# Nanobody substitutions against a clostridial DNA helicase

Target, a DNA helicase from Clostridia (possibly a single domain): MPKILRTDKFVEEFLHLDSKEKKQVIKTLQLLESNPRHPSLQVHRIKGTALWEAYANKDIRVIYEQTGDTLLLLVCGHHDLLKRY

Starting binder, a nanobody (VHH): EVQLVESGGGLVEAGGSLRLSCVASGLIASVFAMAWFRQVPGQEREFVSHIIPNLGRTYYADSVKGRFTISRDNAKNAMYLQMNELKPDDTAVYYCAASHGGDGDSNPPINPDFWGQGTQVTVSS

Structure prediction before any mutation:
Amino acid sequence: MPKILRTDKFVEEFLHLDSKEKKQVIKTLQLLESNPRHPSLQVHRIKGTALWEAYANKDIRVIYEQTGDTLLLLVCGHHDLLKRY
Amino acid sequence: EVQLVESGGGLVEAGGSLRLSCVASGLIASVFAMAWFRQVPGQEREFVSHIIPNLGRTYYADSVKGRFTISRDNAKNAMYLQMNELKPDDTAVYYCAASHGGDGDSNPPINPDFWGQGTQVTVSS
Repeated sequence: MPKILRTDKFVEEFLHLDSKEKKQVIKTLQLLESNPRHPSLQVHRIKGTALWEAYANKDIRVIYEQTGDTLLLLVCGHHDLLKRY
Repeated sequence: EVQLVESGGGLVEAGGSLRLSCVASGLIASVFAMAWFRQVPGQEREFVSHIIPNLGRTYYADSVKGRFTISRDNAKNAMYLQMNELKPDDTAVYYCAASHGGDGDSNPPINPDFWGQGTQVTVSS
């Protein structure tokens, strides 16, 4: 199981999500912690960066760095708002 | 999936101090808030204090403000409640609680997703 750390920014963005969006991110985090290779996560590297992206749903993403067995969660939210990453 | 284990309860004289601990384990990456509640038999659980561990943001019920301090140790996935100037009215079972931030979450959490088994605090006069 990977060690999951969360930045203050990630937590602040999560707290601003509505209830449905929060549930979807919660499920994404549970999968990342228990089975980070689960196909439903659709994990991929963001082109031109060292960052990874997992899908919470069609619109909501989780962006993280990976160092060894540690995932550092950086931001979550609507993918249009995350294009700067 | 999430386990919460409280410790540190006991019997103390009025004016004394106790420190409660709660250690979280299991699938905790999705736990965003932790809290202490307390319950006297025959009454509903009463909110005591809340922390958002990543941000260090804390909230206290008026009845304990200035006497109780909530804190965390993120490396140990632990939360603490330092209780000073204890009064007989503080006698209760104290529960550690945790929240995912699911439907209807508020700040402080009203409906925690997980509860510990509780630890008795008894304050004698």

The target site comprised strand residues I4 and R6, loop residue T7 and a helical surface extending from D8 to E33. That surface combined hydrophobic side chains (F10, V11, F14, L15, I26, L29) with polar and charged ones (D8, E12, S19, K22, K23, Q30, E33).

All structures and binding changes reported here came from computation, not experiment. Each mutant was made from, and compared with, the best design up to that point, termed the reference. Positions were numbered sequentially along each chain, without an antibody numbering scheme, and substitutions always refer to the binder.

## 1. Position 55

After the substitution of L to K at position 55, in CDR2, the predicted affinity was much lower. L55 had lain against target D8, V11 and E12, whereas K55 made no stable contact despite the nearby acids. Binder S30 and P53 gained contacts, but F32 lost target V11 and N54 lost its hydrogen bond to the target R6 backbone. Hydrophobic cover of V11 appeared to matter more here than complementary charge.

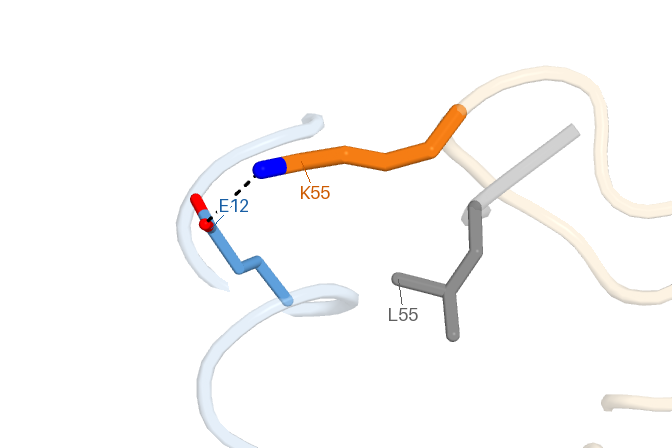
L to K at position 55 near target E12, with the earlier binder overlaid on the new pose (old side chain gray, new orange, target residues blue). Here and below, any dashes link polar atoms that lie close in one sampled model; some don't hold up in repeat predictions, and the text doesn't count them.

## 2. Position 53

The binder with P to L at position 53, in CDR2, was a stronger predicted hit than the reference. P53 had no persistent target contact, and L53 only grazed target R6 and V11. Such light contact explained little, although removing proline's backbone constraint may have helped the loop settle. This mutant became the reference.

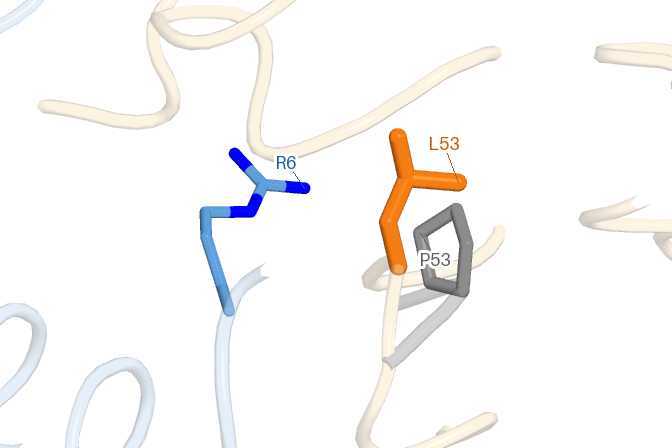
P to L at position 53, with target R6.

## 3. Position 30

Following S to A at position 30, in CDR1, the binder was predicted to bind much more weakly. S30 had rested against target I26, while A30 only brushed R6, I26 and L29. Binder I28 and A29 lost their backbone hydrogen bonds to target E33, and A29 also lost its packing there. New contacts from binder L27, N54 and L55 did not compensate. The serine hydroxyl may have helped hold CDR1 in position.

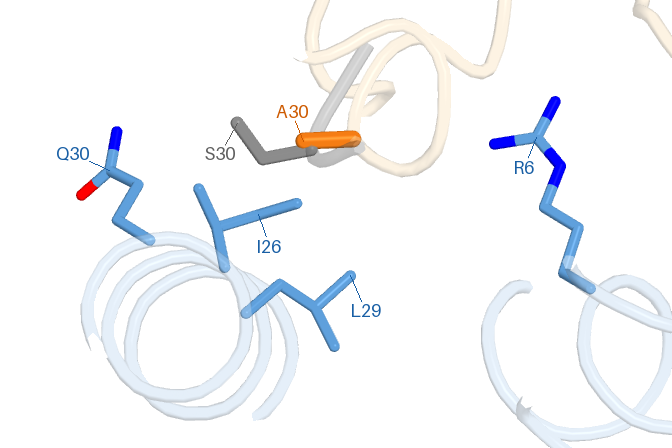
S to A at position 30, with target R6, I26, L29 and Q30.

## 4. Position 54

Against the reference, N to G at position 54, in CDR2, likely lost on predicted binding. N54 had hydrogen-bonded to both the backbone and side chain of target R6 and had contacted V11. Glycine, lacking the amide side chain, retained only marginal contact with target D8 and V11. The missing hydrogen bonds probably accounted for the decline.

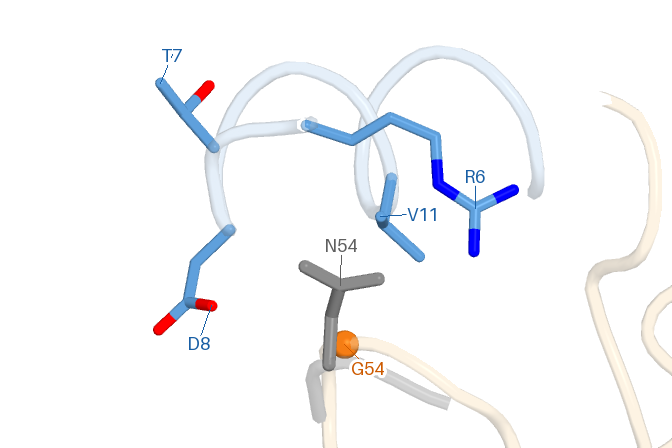
N to G at position 54, with target R6, T7, D8 and V11.

## 5. Position 32

After F to L at position 32, in CDR1, the computed affinity fell sharply. The F32 ring had nestled among target R6, F10, V11, F14 and L29, whereas L32 reached only F14 and L15. Hydrophobicity alone therefore seemed insufficient, and the pocket apparently required the size and flat shape of the ring.

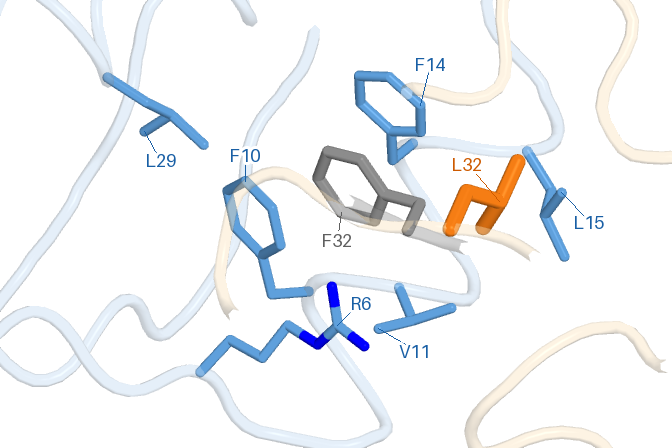
F to L at position 32, with target R6, F10, V11, F14, L15 and L29.

## 6. Position 32

The binder with F to N at position 32 was a far weaker predicted hit. No reliable binding arrangement emerged, so its contacts could not be assigned. A small polar amide was presumably a poor replacement for the ring that had filled this largely hydrophobic pocket.

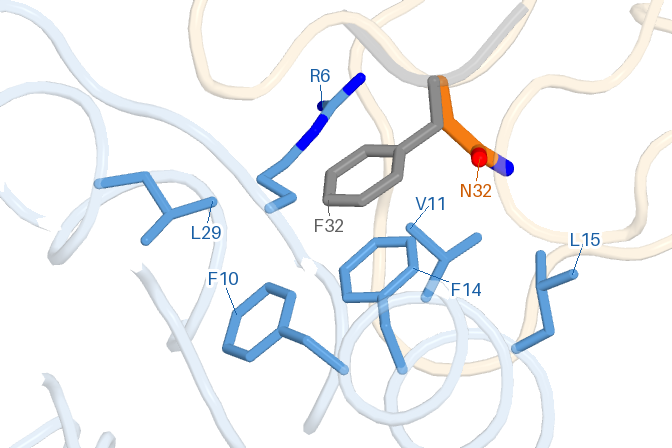
F to N at position 32, overlaid on the earlier design's pose, with target R6, F10, V11, F14, L15 and L29.

## 7. Position 53

Following L to Y at position 53, modelled binding was weaker. Y53 pressed against target R6 more substantially than L53 had, but neighboring binder N54 lost a hydrogen bond to that arginine. The larger ring may have disturbed R6, trading a polar interaction for less useful packing.

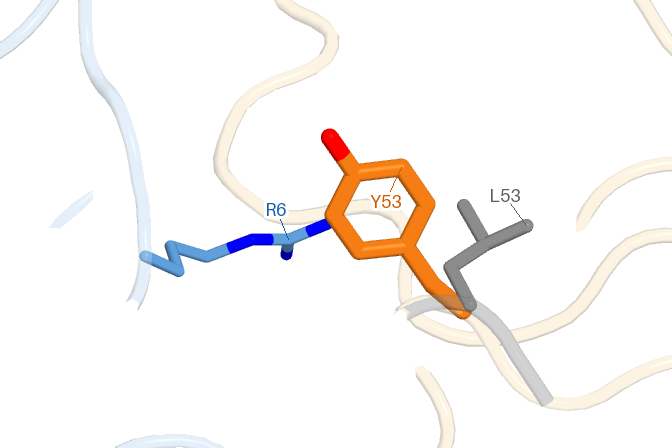
L to Y at position 53, with target R6.

## 8. Positions 26, 28, 32 and 102

Against the reference, the combination of G to R at position 26, I to N at position 28, F to W at position 32 and G to D at position 102 likely lost by a wide margin in predicted binding. The complex could not be modelled with confidence. Previously, binder G26 and I28 had met target E33, F32 had occupied the pocket, and G102 in CDR3 had grazed target K22. Tryptophan may have been too large for the pocket, but no single substitution could be held responsible.

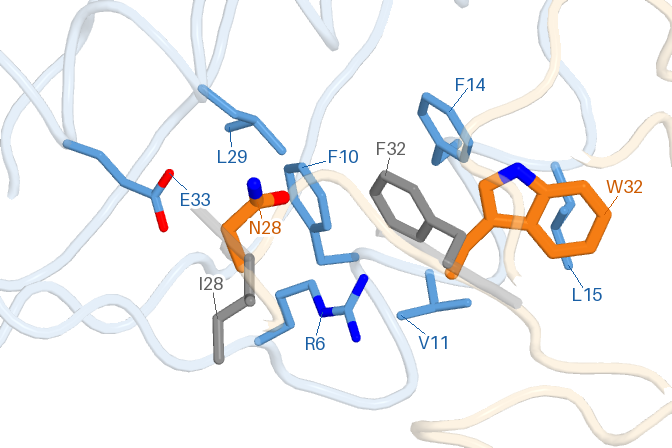
F to W at position 32 and I to N at position 28, with target R6, F10, V11, F14, L15, L29 and E33.

## 9. Position 30

After S to H at position 30, the predicted affinity was far lower. H30 kept the contact with target I26 and added Q30, so the contacts did not explain the loss. Together with the alanine result, this suggested that the position suited a side chain that was both small and polar.

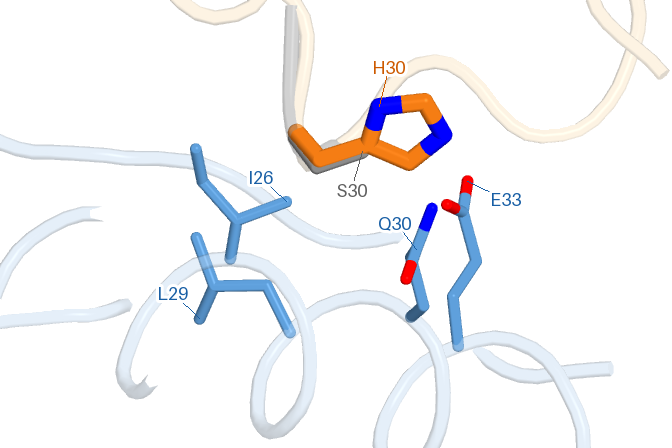
S to H at position 30, with target I26, L29, Q30 and E33.

## 10. Position 32

The binder with F to Y at position 32 was a much weaker hit in the prediction. Although tyrosine added only a hydroxyl, the well-defined seating of F32 gave way to an uncertain binding mode. The pocket around target F10, V11, F14 and L29 probably offered neither room nor a hydrogen-bond partner for that group.

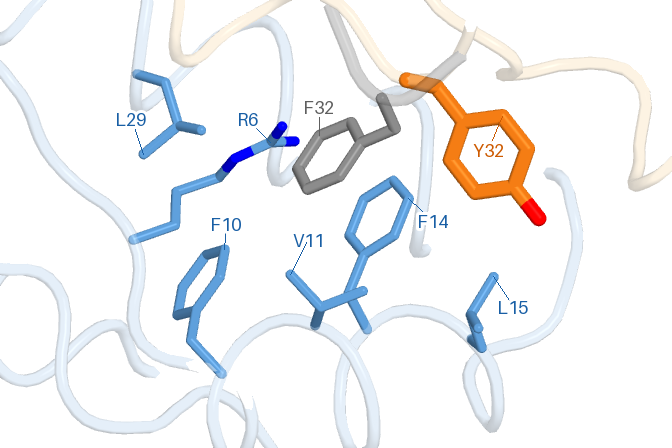
F to Y at position 32, with target R6, F10, V11, F14, L15 and L29.

## 11. Position 29

Following A to S at position 29, in CDR1, the binder was expected to bind more weakly. S29 preserved the contact with target I4 and the backbone hydrogen bonds to R6 and E33, but replaced packing against E33 with a side-chain hydrogen bond. That bond may not have repaid the cost of removing water from a hydroxyl beside hydrophobic I4.

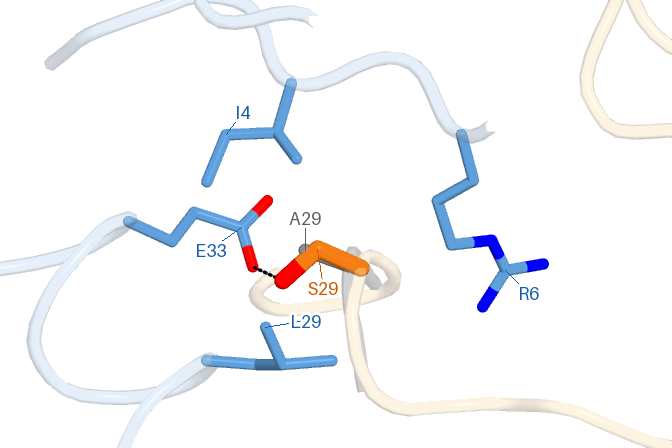
A to S at position 29, with target I4, R6, L29 and E33.

## 12. Position 29

Against the reference, A to H at position 29 likely lost heavily on computed binding. H29 still contacted target I4 and E33 and kept the backbone hydrogen bond to R6, but the one to E33 disappeared. The ring probably crowded a close approach of the loop. Both results at this position were consistent with a preference for a small nonpolar residue.

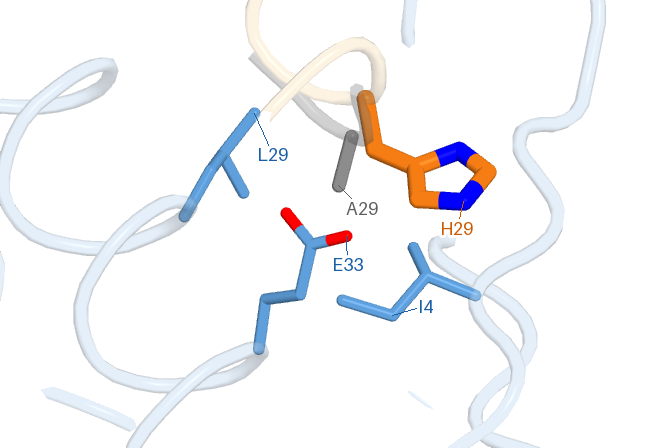
A to H at position 29, with target I4, L29 and E33.

## 13. Positions 30, 32, 53 and 105

After S to D at position 30, F to H at position 32, L to I at position 53 and D to Q at position 105, the predicted affinity was much lower. No dependable model of the complex was obtained. In the reference, binder L53 and CDR3 residue D105 had touched the target only lightly, whereas S30 had lain against target I26 and F32 had filled the pocket. The sensitivity of positions 30 and 32 made them plausible causes, though the effects were not separated.

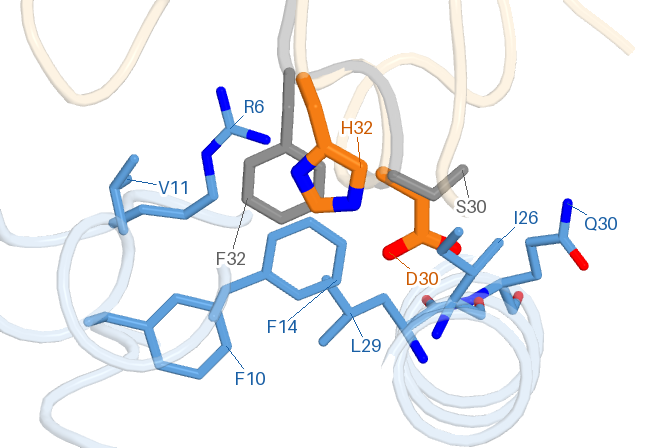
F to H at position 32 and S to D at position 30, overlaid on the earlier design's pose, with target R6, F10, V11, F14, I26, L29 and Q30.

## 14. Position 101

The binder with G to F at position 101, in CDR3, was a stronger predicted hit. G101 had only skimmed target F14, L15 and K22, whereas F101 made firm contact with L15. The ring probably covered hydrophobic surface that glycine had left exposed. This mutant became the reference.

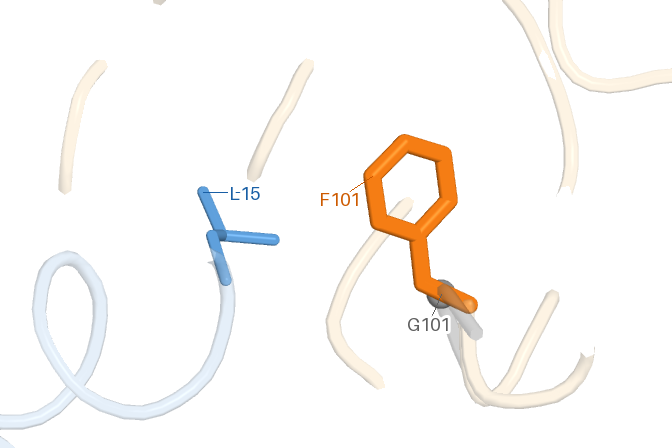
G to F at position 101, with target L15.

## 15. Positions 26, 27, 53 and 57

Following G to S at position 26, L to K at position 27, L to P at position 53 and R to M at position 57, modelled binding was far weaker. The binder's placement became uncertain. Binder L27 had contacted target M1 and E33, G26 had brushed E33, and R57 in CDR2 had lain loosely by E12 and L15. Restoring proline undid the earlier favorable substitution at position 53, but its share of the loss was unknown.

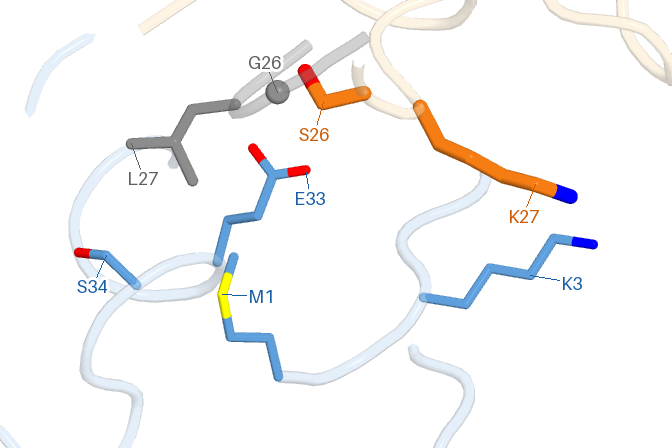
L to K at position 27 and G to S at position 26, overlaid on the earlier design's pose, with target M1, K3, E33 and S34.

## 16. Position 100

Against the reference, H to Y at position 100, in CDR3, likely lost substantially on predicted binding. Y100 retained the histidine's contact with target I26 and added a hydrogen bond to Q30. These contacts offered no explanation for the decline.

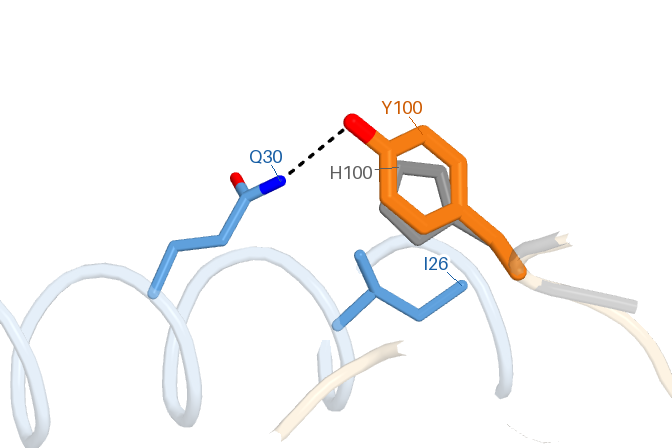
H to Y at position 100, with target I26 and Q30.

## 17. Positions 28, 31, 100 and 111

After I to T at position 28, V to I at position 31, H to Y at position 100 and N to K at position 111, the predicted affinity was higher. In CDR1, T28 lay against target E33 in place of the former backbone hydrogen bond, and I31 preserved the backbone bond to R6. In CDR3, Y100 contacted target I26 without bonding to Q30, and position 111 remained without stable target contact.

Elsewhere, binder I52 gained contact with target L15 and binder D103 formed a salt bridge with K23, while binder L27 and A29 lost their E33 contacts. The interface thus appeared to shift toward CDR2 and CDR3. No individual substitution could be credited, and Y100, unfavorable alone, was at least tolerated in this combination. This mutant became the reference.

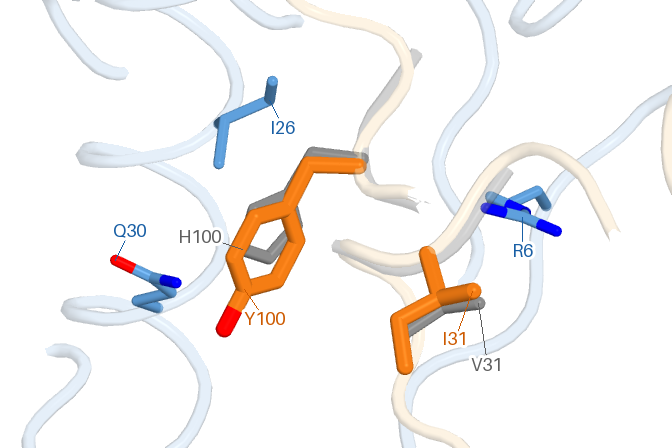
H to Y at position 100 and V to I at position 31, with target R6, I26 and Q30.

## 18. Position 104

The binder with G to D at position 104, in CDR3, was a comparable predicted hit to the reference. G104 had made no lasting contact, whereas D104 lay against target K22 and formed a salt bridge with it. However, binder D103 lost its hydrogen bond to target S19, and the changes may have cancelled. The substitution was not retained.

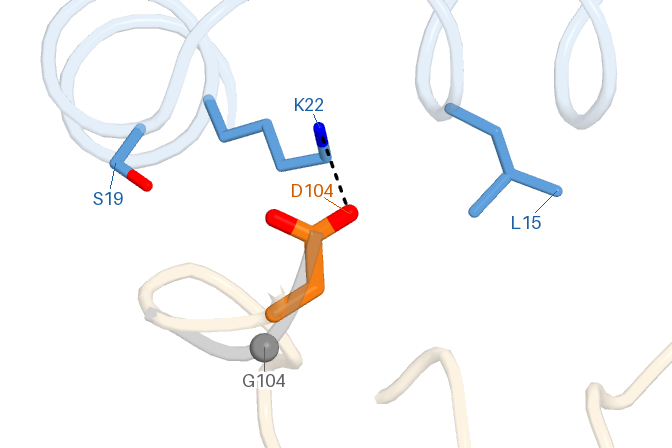
G to D at position 104, with target L15, S19 and K22.

## Final design

Mutant 17 was the best design overall, with a confidently modelled interface and far stronger predicted binding than the starting nanobody. It carried T28, I31, L53, Y100, F101 and K111.

Final sequence: EVQLVESGGGLVEAGGSLRLSCVASGLTASIFAMAWFRQVPGQEREFVSHIILNLGRTYYADSVKGRFTISRDNAKNAMYLQMNELKPDDTAVYYCAASYFGDGDSNPPIKPDFWGQGTQVTVSS

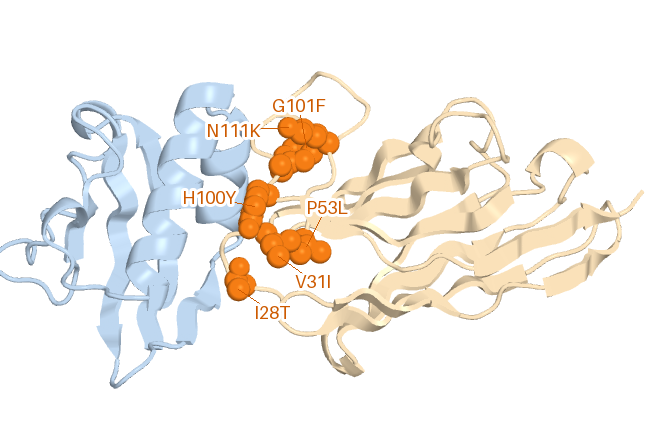
The final complex, with the target in pale blue, the binder in pale orange and side chains differing from the start as orange spheres.

## What the predictions favored

In CDR1, the predictions favored phenylalanine at position 32, in the pocket formed by target R6, F10, V11, F14 and L29. They also favored a small nonpolar alanine at position 29 and a small polar serine at position 30. The backbones of binder residues 29 and 31 hydrogen-bonded to target R6.

In CDR2, they favored the amide of N54 for bonding to target R6, hydrophobic L55 against V11, and leucine over proline or tyrosine at position 53. In CDR3, they favored a hydrophobic ring at position 101, over target F14 and L15. The final model also paired binder R57 with target E12, Y100 with I26, and D103 with S19 and K23, although the value of these contacts was not isolated.

The predictions argued against replacing F32, even with tyrosine, against bulky rings at positions 29 and 30, and against lysine at position 55. Added hydrogen bonds or salt bridges at positions 29, 100 and 104 brought no predicted gain on their own. Overall, the models favored preserving the pocket fit and the hydrogen bonds to target R6 while extending hydrophobic cover over target L15.